# Substitutions in a minibinder against a bacterial cupin domain-containing protein

The target is a bacterial cupin domain-containing protein, modelled with this sequence: MRLEPRRPSTKGPANMFTGDVWFEVIAAPQPAPSRMRVNSVHFAPGARTAWHVHAVGQTVHVTEGCGLIQSRGGEVTEMRPGDTVYTPPGEWHWHGAAPDTLMTHLAMWEAPEEGAESEWGDLVTDEEYRSRT

The starting minibinder has this sequence: NPYLEIVKLFNEKELEKLLAYQERVAEEAAELMSKDPKNKNKHARMYQEALDVQYAIRDELFEIRRRAQ

Backbone model:
Amino acid sequence: MRLEPRRPSTKGPANMFTGDVWFEVIAAPQPAPSRMRVNSVHFAPGARTAWHVHAVGQTVHVTEGCGLIQSRGGEVTEMRPGDTVYTPPGEWHWHGAAPDTLMTHLAMWEAPEEGAESEWGDLVTDEEYRSRT
Amino acid sequence: NPYLEIVKLFNEKELEKLLAYQERVAEEAAELMSKDPKNKNKHARMYQEALDVQYAIRDELFEIRRRAQ
């Protein structure tokens, strides 16, 4: 058993996020066989990820505030504290805070055995972000 | 993660310097995602790798300092 240090809060890069986002790396891949990654991610009101995809999929679990998530071709869905959303491998999506509240979630995924772990696309436009259809 | 084993080869002062260097590497990769968008995902991978190195360094620094108490 190992007690790990508190991790620093890091400002998310402007090409991966719109608005103010900070994250802490809670867990990173250990020596084999563990490939798990966990981040705690904090979104200011209206802030969100770019469109992105994970090779092994991603699980998002909301701990605070109100979030929004959308898969390509799908509707924008609200997330509340205690909600969990799974995005399968290859499914492009974005997530972030609602317009008038912050949101915090855990992001959980895996490093793949081989190949690229994640792919990042375009920032989510204000029009896409406000879409309610 | 090979970095978790490699960092054990260094002393506290060496790890502090390497940490500062890896923080700059991450900052440069983040800037390059915007300045060189054609290669955005290459720079994103470099960014993640630098974060993984920082994680390993902080883990080892914590163990060194805890054992010294």

All structures and changes in binding described here are computational predictions, not laboratory measurements.

1. K40E, in helix 3 of the binder, is predicted to be very harmful. In the starting design, Lys40 hydrogen-bonds to target Asn15 and to the backbones of Asn15 and Gly121, while resting against Asn15 and Trp120. The mutant cannot be placed reliably on the target. A likely reason is that glutamate cannot donate hydrogen bonds to backbone carbonyls as lysine does.

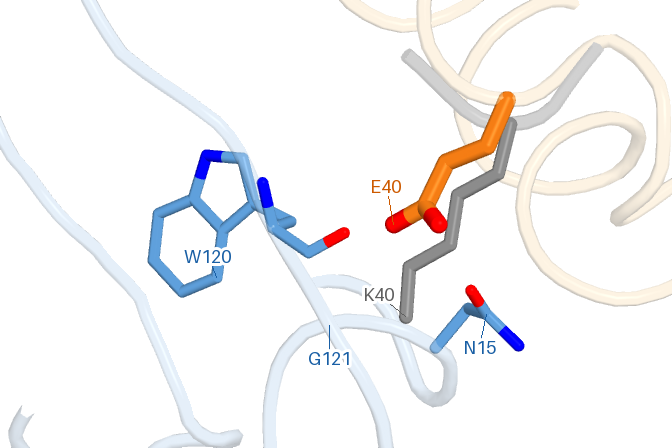
K40E laid onto the earlier design's pose, with the old side chain in gray, the new one in orange, and target Asn15, Trp120 and Gly121 in blue. Each close-up shows one of several predicted models, with close polar atoms joined by dashes; a bond that most other predictions lack is treated as absent in the text.

2. L32A, in helix 2, leaves the prediction about where it was. Neither leucine nor alanine makes a lasting contact with the target here, so trimming the side chain appears to cost the interface nothing. The starting design remains the parent sequence.

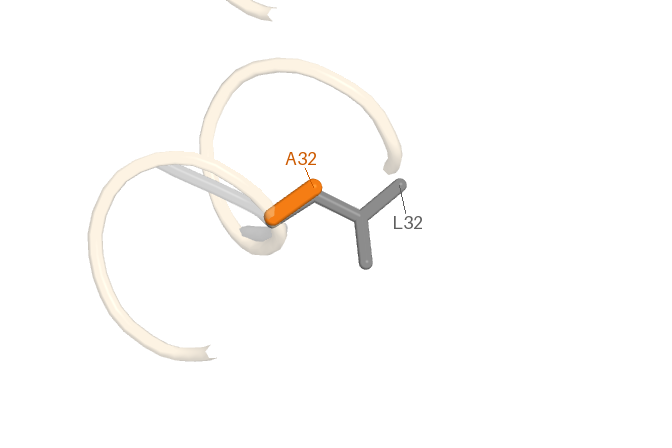
L32A, with no target residue near enough to be drawn.

3. The helix 3 mutant D52Q underperforms severely in silico. Binder Asp52 forms a salt bridge with Arg37, on a target strand, and with glutamine in its place no dependable binding mode emerges. An amide can still form hydrogen bonds but has no charge, which suggests that the charge pairing matters, although the added length may also contribute.

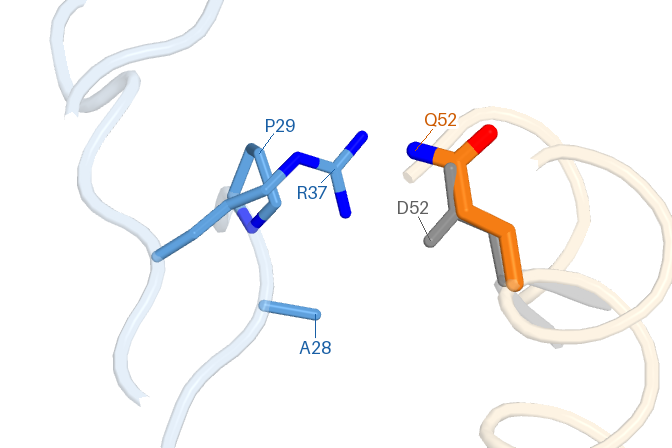
D52Q beside target Ala28, Pro29 and Arg37.

4. With M33V, in helix 2, the design is far inferior by the score. Binder Met33 lies against Pro13, Asn15 and Met16 of a target loop, whereas valine engages only Asn15, through packing and a backbone hydrogen bond. Binder Lys40 also loses a hydrogen bond to Asn15, and binder Tyr55 and Phe62 lose their packing against target Ala27 and Glu4, respectively. Valine is probably too small to cover this loop.

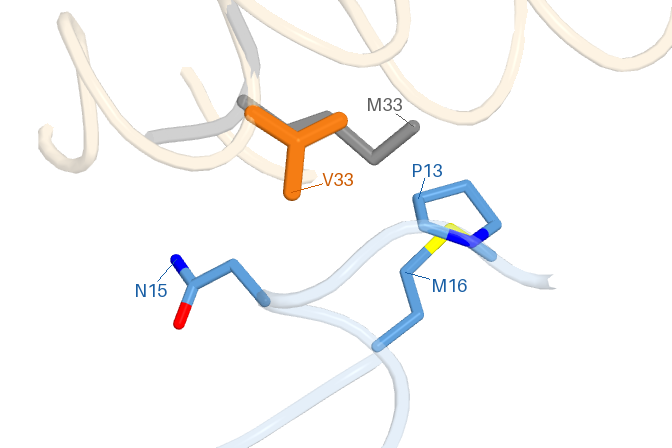
M33V with target Pro13, Asn15 and Met16.

5. N41I, in helix 3, is predicted to do substantial harm. Binder Asn41 sits against target Glu119 and hydrogen-bonds to the backbone of Trp120, both in a strand. How the mutant would dock is uncertain. Isoleucine has no polar side-chain group, so it plausibly leaves that stretch of backbone without a partner.

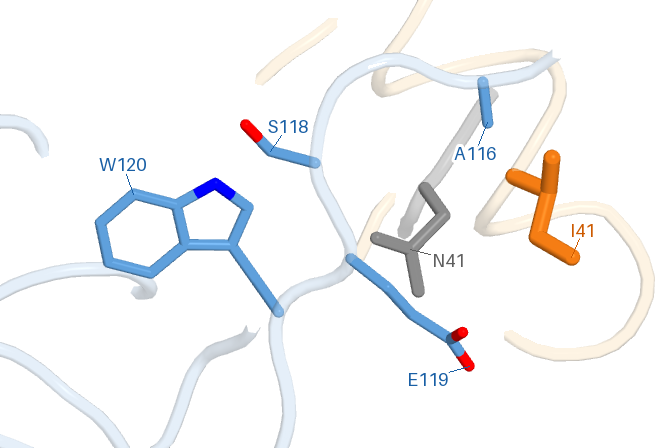
N41I near target Ala116, Ser118, Glu119 and Trp120.

6. D59T, further along helix 3, outperforms the parent sequence in silico. Binder Asp59 forms salt bridges with target Arg2 and Arg7 but also lies close to the negative charge of target Glu4. Threonine instead rests against Arg2 and hydrogen-bonds to Arg7. Relief of the repulsion may outweigh the lost salt bridges, even though binder Tyr55 also gives up a hydrogen bond to Arg7 and its contact with target Ala27. D59T is carried forward.

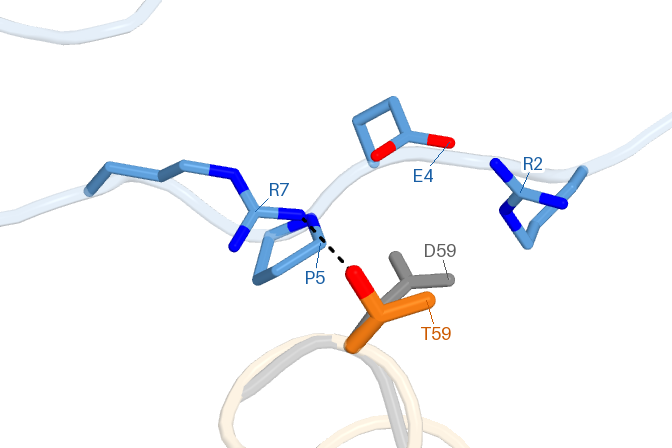
D59T among target Arg2, Glu4, Pro5 and Arg7.

7. Adding Y47F, also in helix 3, gives a mutant that is superior by the score. In the parent sequence, Tyr47 contacts target Pro13, while phenylalanine reaches both Pro13 and Phe23, as tyrosine does in the starting design. Binder Asn41 gains contact with target Trp120, and binder Met33 exchanges packing against target Asn15 for a backbone hydrogen bond. Without its hydroxyl, the ring presumably suits this nonpolar patch better. The parent sequence now carries D59T and Y47F.

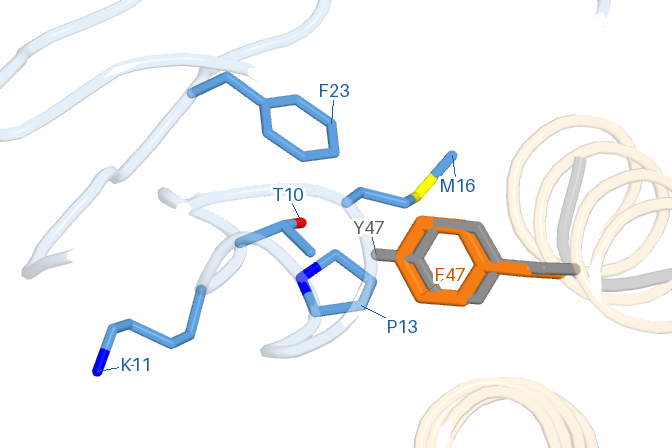
Y47F with target Thr10, Lys11, Pro13, Met16 and Phe23.

8. H43Y, in helix 3, is predicted to be harmless but no help. Neither ring engages the target consistently. Binder Met33 trades its backbone hydrogen bond to target Asn15 back for packing, which suggests that the form of that contact matters little. The substitution is not kept.

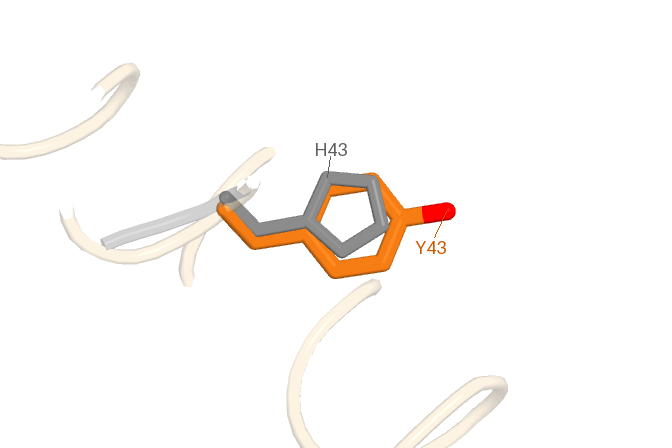
H43Y, with no target residue within drawing distance.

9. The helix 3 charge reversal R58E performs much like the parent sequence in silico. Binder Arg58 leans on target Pro8, whereas glutamate forms a salt bridge with target Arg7. The two interactions may be of similar worth, since an exposed ion pair often gains little over the same charges in water. Arg58 stays.

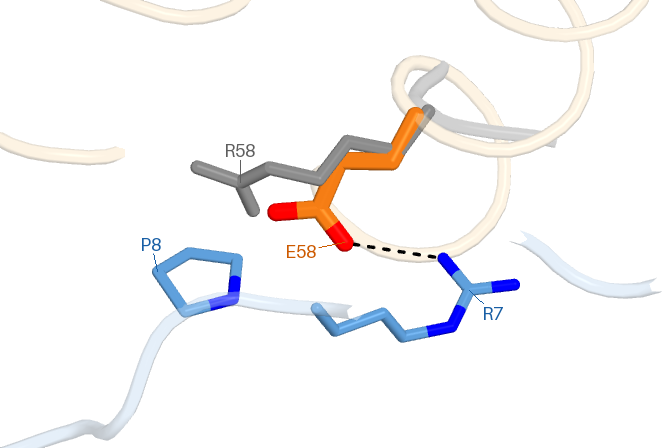
R58E beside target Arg7 and Pro8.

10. For A44Y, in helix 3, the predicted effect is neutral. Binder Ala44 only grazes target Met16 and Trp120, while tyrosine lies against both and reaches Ser118. There appears to be room for a large ring, but the added contact brings no computed benefit, and alanine is retained.

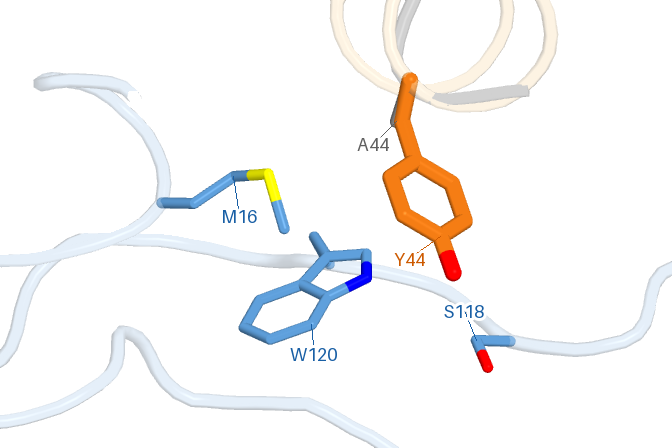
A44Y with target Met16, Ser118 and Trp120.

11. N41F, in helix 3, is markedly inferior by the score. Phenylalanine forfeits the asparagine's packing against target Glu119 and Trp120 and its hydrogen bond to the Trp120 backbone, touching only Ala116. The neighbouring binder residue, Lys40, also loses its hydrogen bonds to target Asn15. Together with N41I, this suggests that the position needs a compact polar group, for which neither aliphatic nor aromatic bulk can stand in.

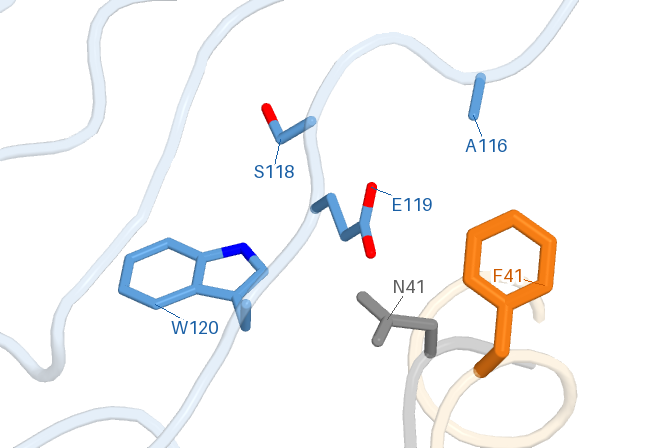
N41F near target Ala116, Ser118, Glu119 and Trp120.

12. A26R, in helix 2, makes no appreciable difference in silico. Binder Ala26 has no persistent partner on the target, and the longer arginine reaches Thr10 in a target loop. A peripheral contact from so flexible a side chain is probably worth little. The parent sequence is unchanged.

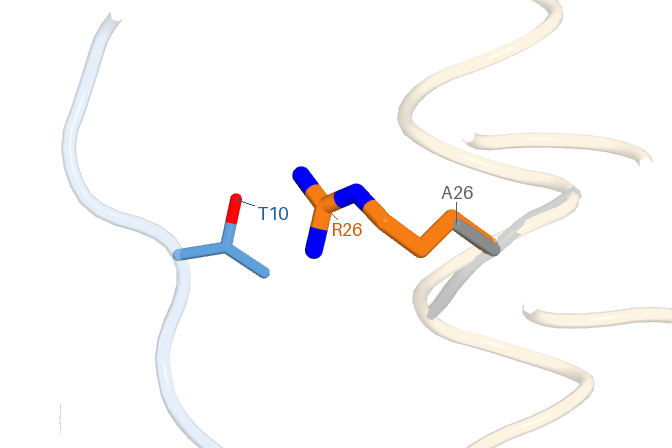
A26R beside target Thr10.

13. The helix 2 mutant E31D is level with the parent sequence by the score. The substitution shortens the side chain while preserving its charge, and neither acid holds a contact with the target, consistent with the lack of effect. Glu31 remains in the binder.

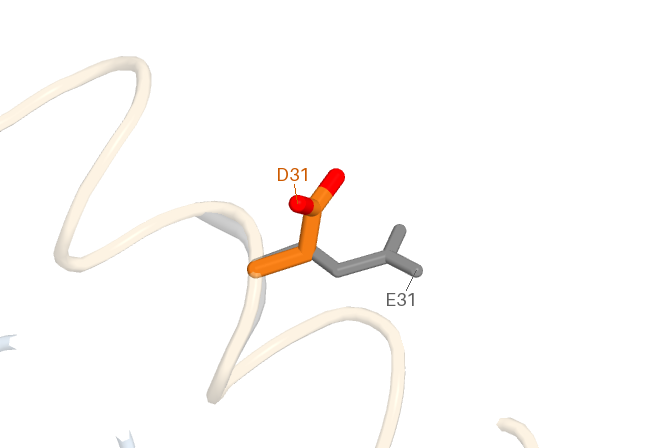
E31D, with no target residue close enough to show.

14. L4Y, in helix 1, is predicted to be neither helpful nor harmful. Binder Leu4 rests on target Gln30. Tyrosine keeps that contact, adds Pro31, and hydrogen-bonds to Gln30 and the Pro29 backbone. Meanwhile, binder Asn1 shifts its hydrogen bond from Gln30 to Pro29. Binder Tyr55 loses hydrogen bonds to target Glu4 and Gln30, gaining one to the Ile26 backbone and a contact with Ala27. These gains and losses may cancel, and the substitution is not adopted.

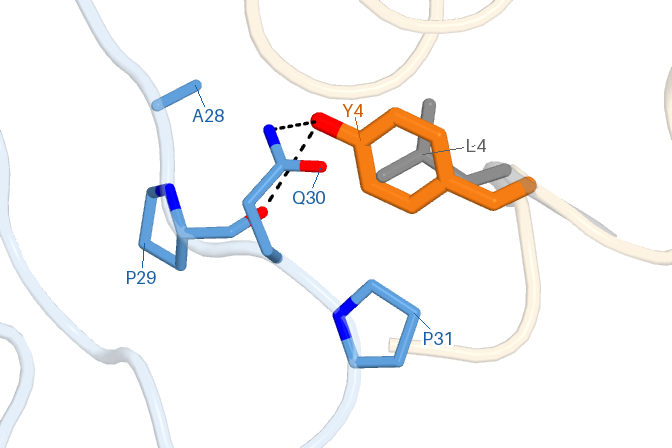
L4Y with target Ala28, Pro29, Gln30 and Pro31.

15. A44V, in helix 3, roughly matches the parent sequence in silico. Valine settles against target Met16 and Trp120, which alanine scarcely reaches. As with tyrosine, filling this space is tolerated without reward, so the position does not seem to limit the interface. The binder keeps Ala44.

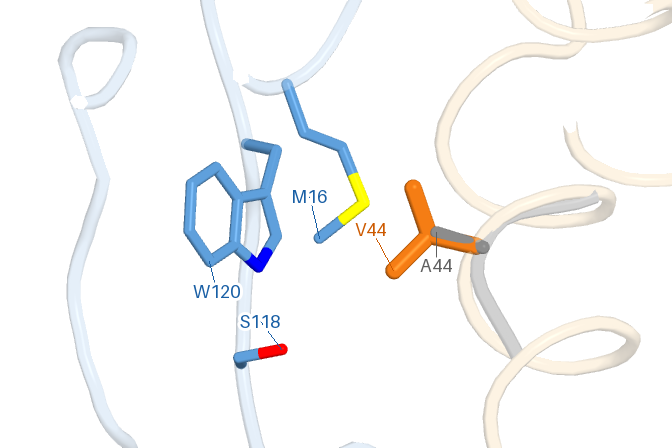
A44V beside target Met16, Ser118 and Trp120.

16. M33I, in helix 2, is predicted to be harmless, with no clear gain. Isoleucine preserves methionine's contacts with target Pro13 and Met16 and its backbone hydrogen bond to Asn15, and adds packing against Asn15. Binder Ser34 gains a hydrogen bond to the target Ala14 backbone, binder Ala44 meets Met16, and binder Lys40 loses a hydrogen bond to Asn15. M33V shares that loss and the β-branching, so valine's shorter reach is the likelier cause of its result, although the parent sequences differ. Met33 is retained.

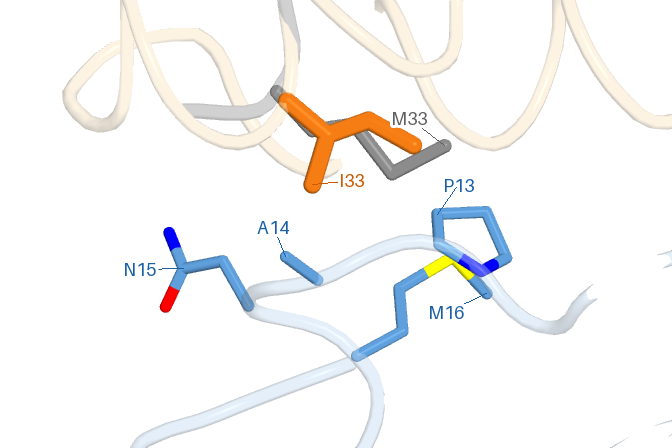
M33I with target Pro13, Ala14, Asn15 and Met16.

17. Y21F, in helix 2, is about equivalent to the parent sequence by the score. Neither residue has a stable contact with the target, so the hydroxyl presumably has no interfacial role, in contrast to the same substitution at binder position 47. It is not carried forward.

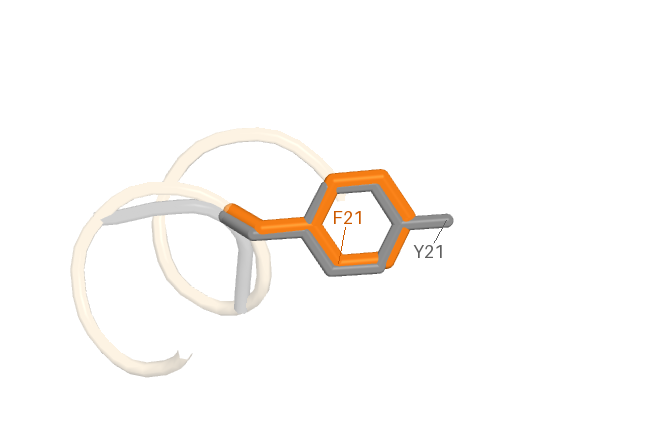
Y21F, with no target residue near enough to appear.

The best design overall combines D59T and Y47F and far outperforms the starting design in silico, with a confidently predicted interface. Its sequence is: NPYLEIVKLFNEKELEKLLAYQERVAEEAAELMSKDPKNKNKHARMFQEALDVQYAIRTELFEIRRRAQ

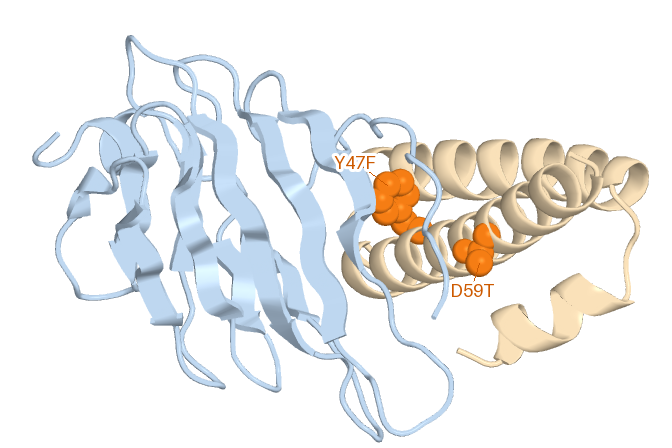
The final complex, with the target in pale blue, the binder in pale orange, and the side chains introduced by Y47F and D59T as orange spheres.

The predictions favor a binder that presents helix 3 to the target, supported by helix 2. Three polar binder residues appear to anchor it. Position 40 calls for a positively charged hydrogen-bond donor such as lysine, facing target Asn15 and Gly121. Position 41 calls for a compact polar side chain such as asparagine, for the target Trp120 backbone, and position 52 for an acid opposite target Arg37.

Around these anchors, the predictions prefer phenylalanine to tyrosine at binder position 47, against target Pro13 and Phe23. Position 33 suits a hydrophobic residue large enough to reach target Pro13 and Met16, such as methionine or isoleucine. At position 59, neutral threonine fares better than aspartate among the mixed charges of target Arg2, Glu4 and Arg7. Binder Asn1, Ala30, Gln48, Leu51, Tyr55 and Phe62 also line the modelled interface, but no mutant tests their preferences.

Extra contacts at binder positions 4, 26 and 44, or a new salt bridge at 58, bring no predicted advantage. The changes to avoid, by these predictions, are a negative charge at 40, hydrophobic bulk at 41, a neutral amide in place of the acid at 52, and a side chain as short as valine at 33.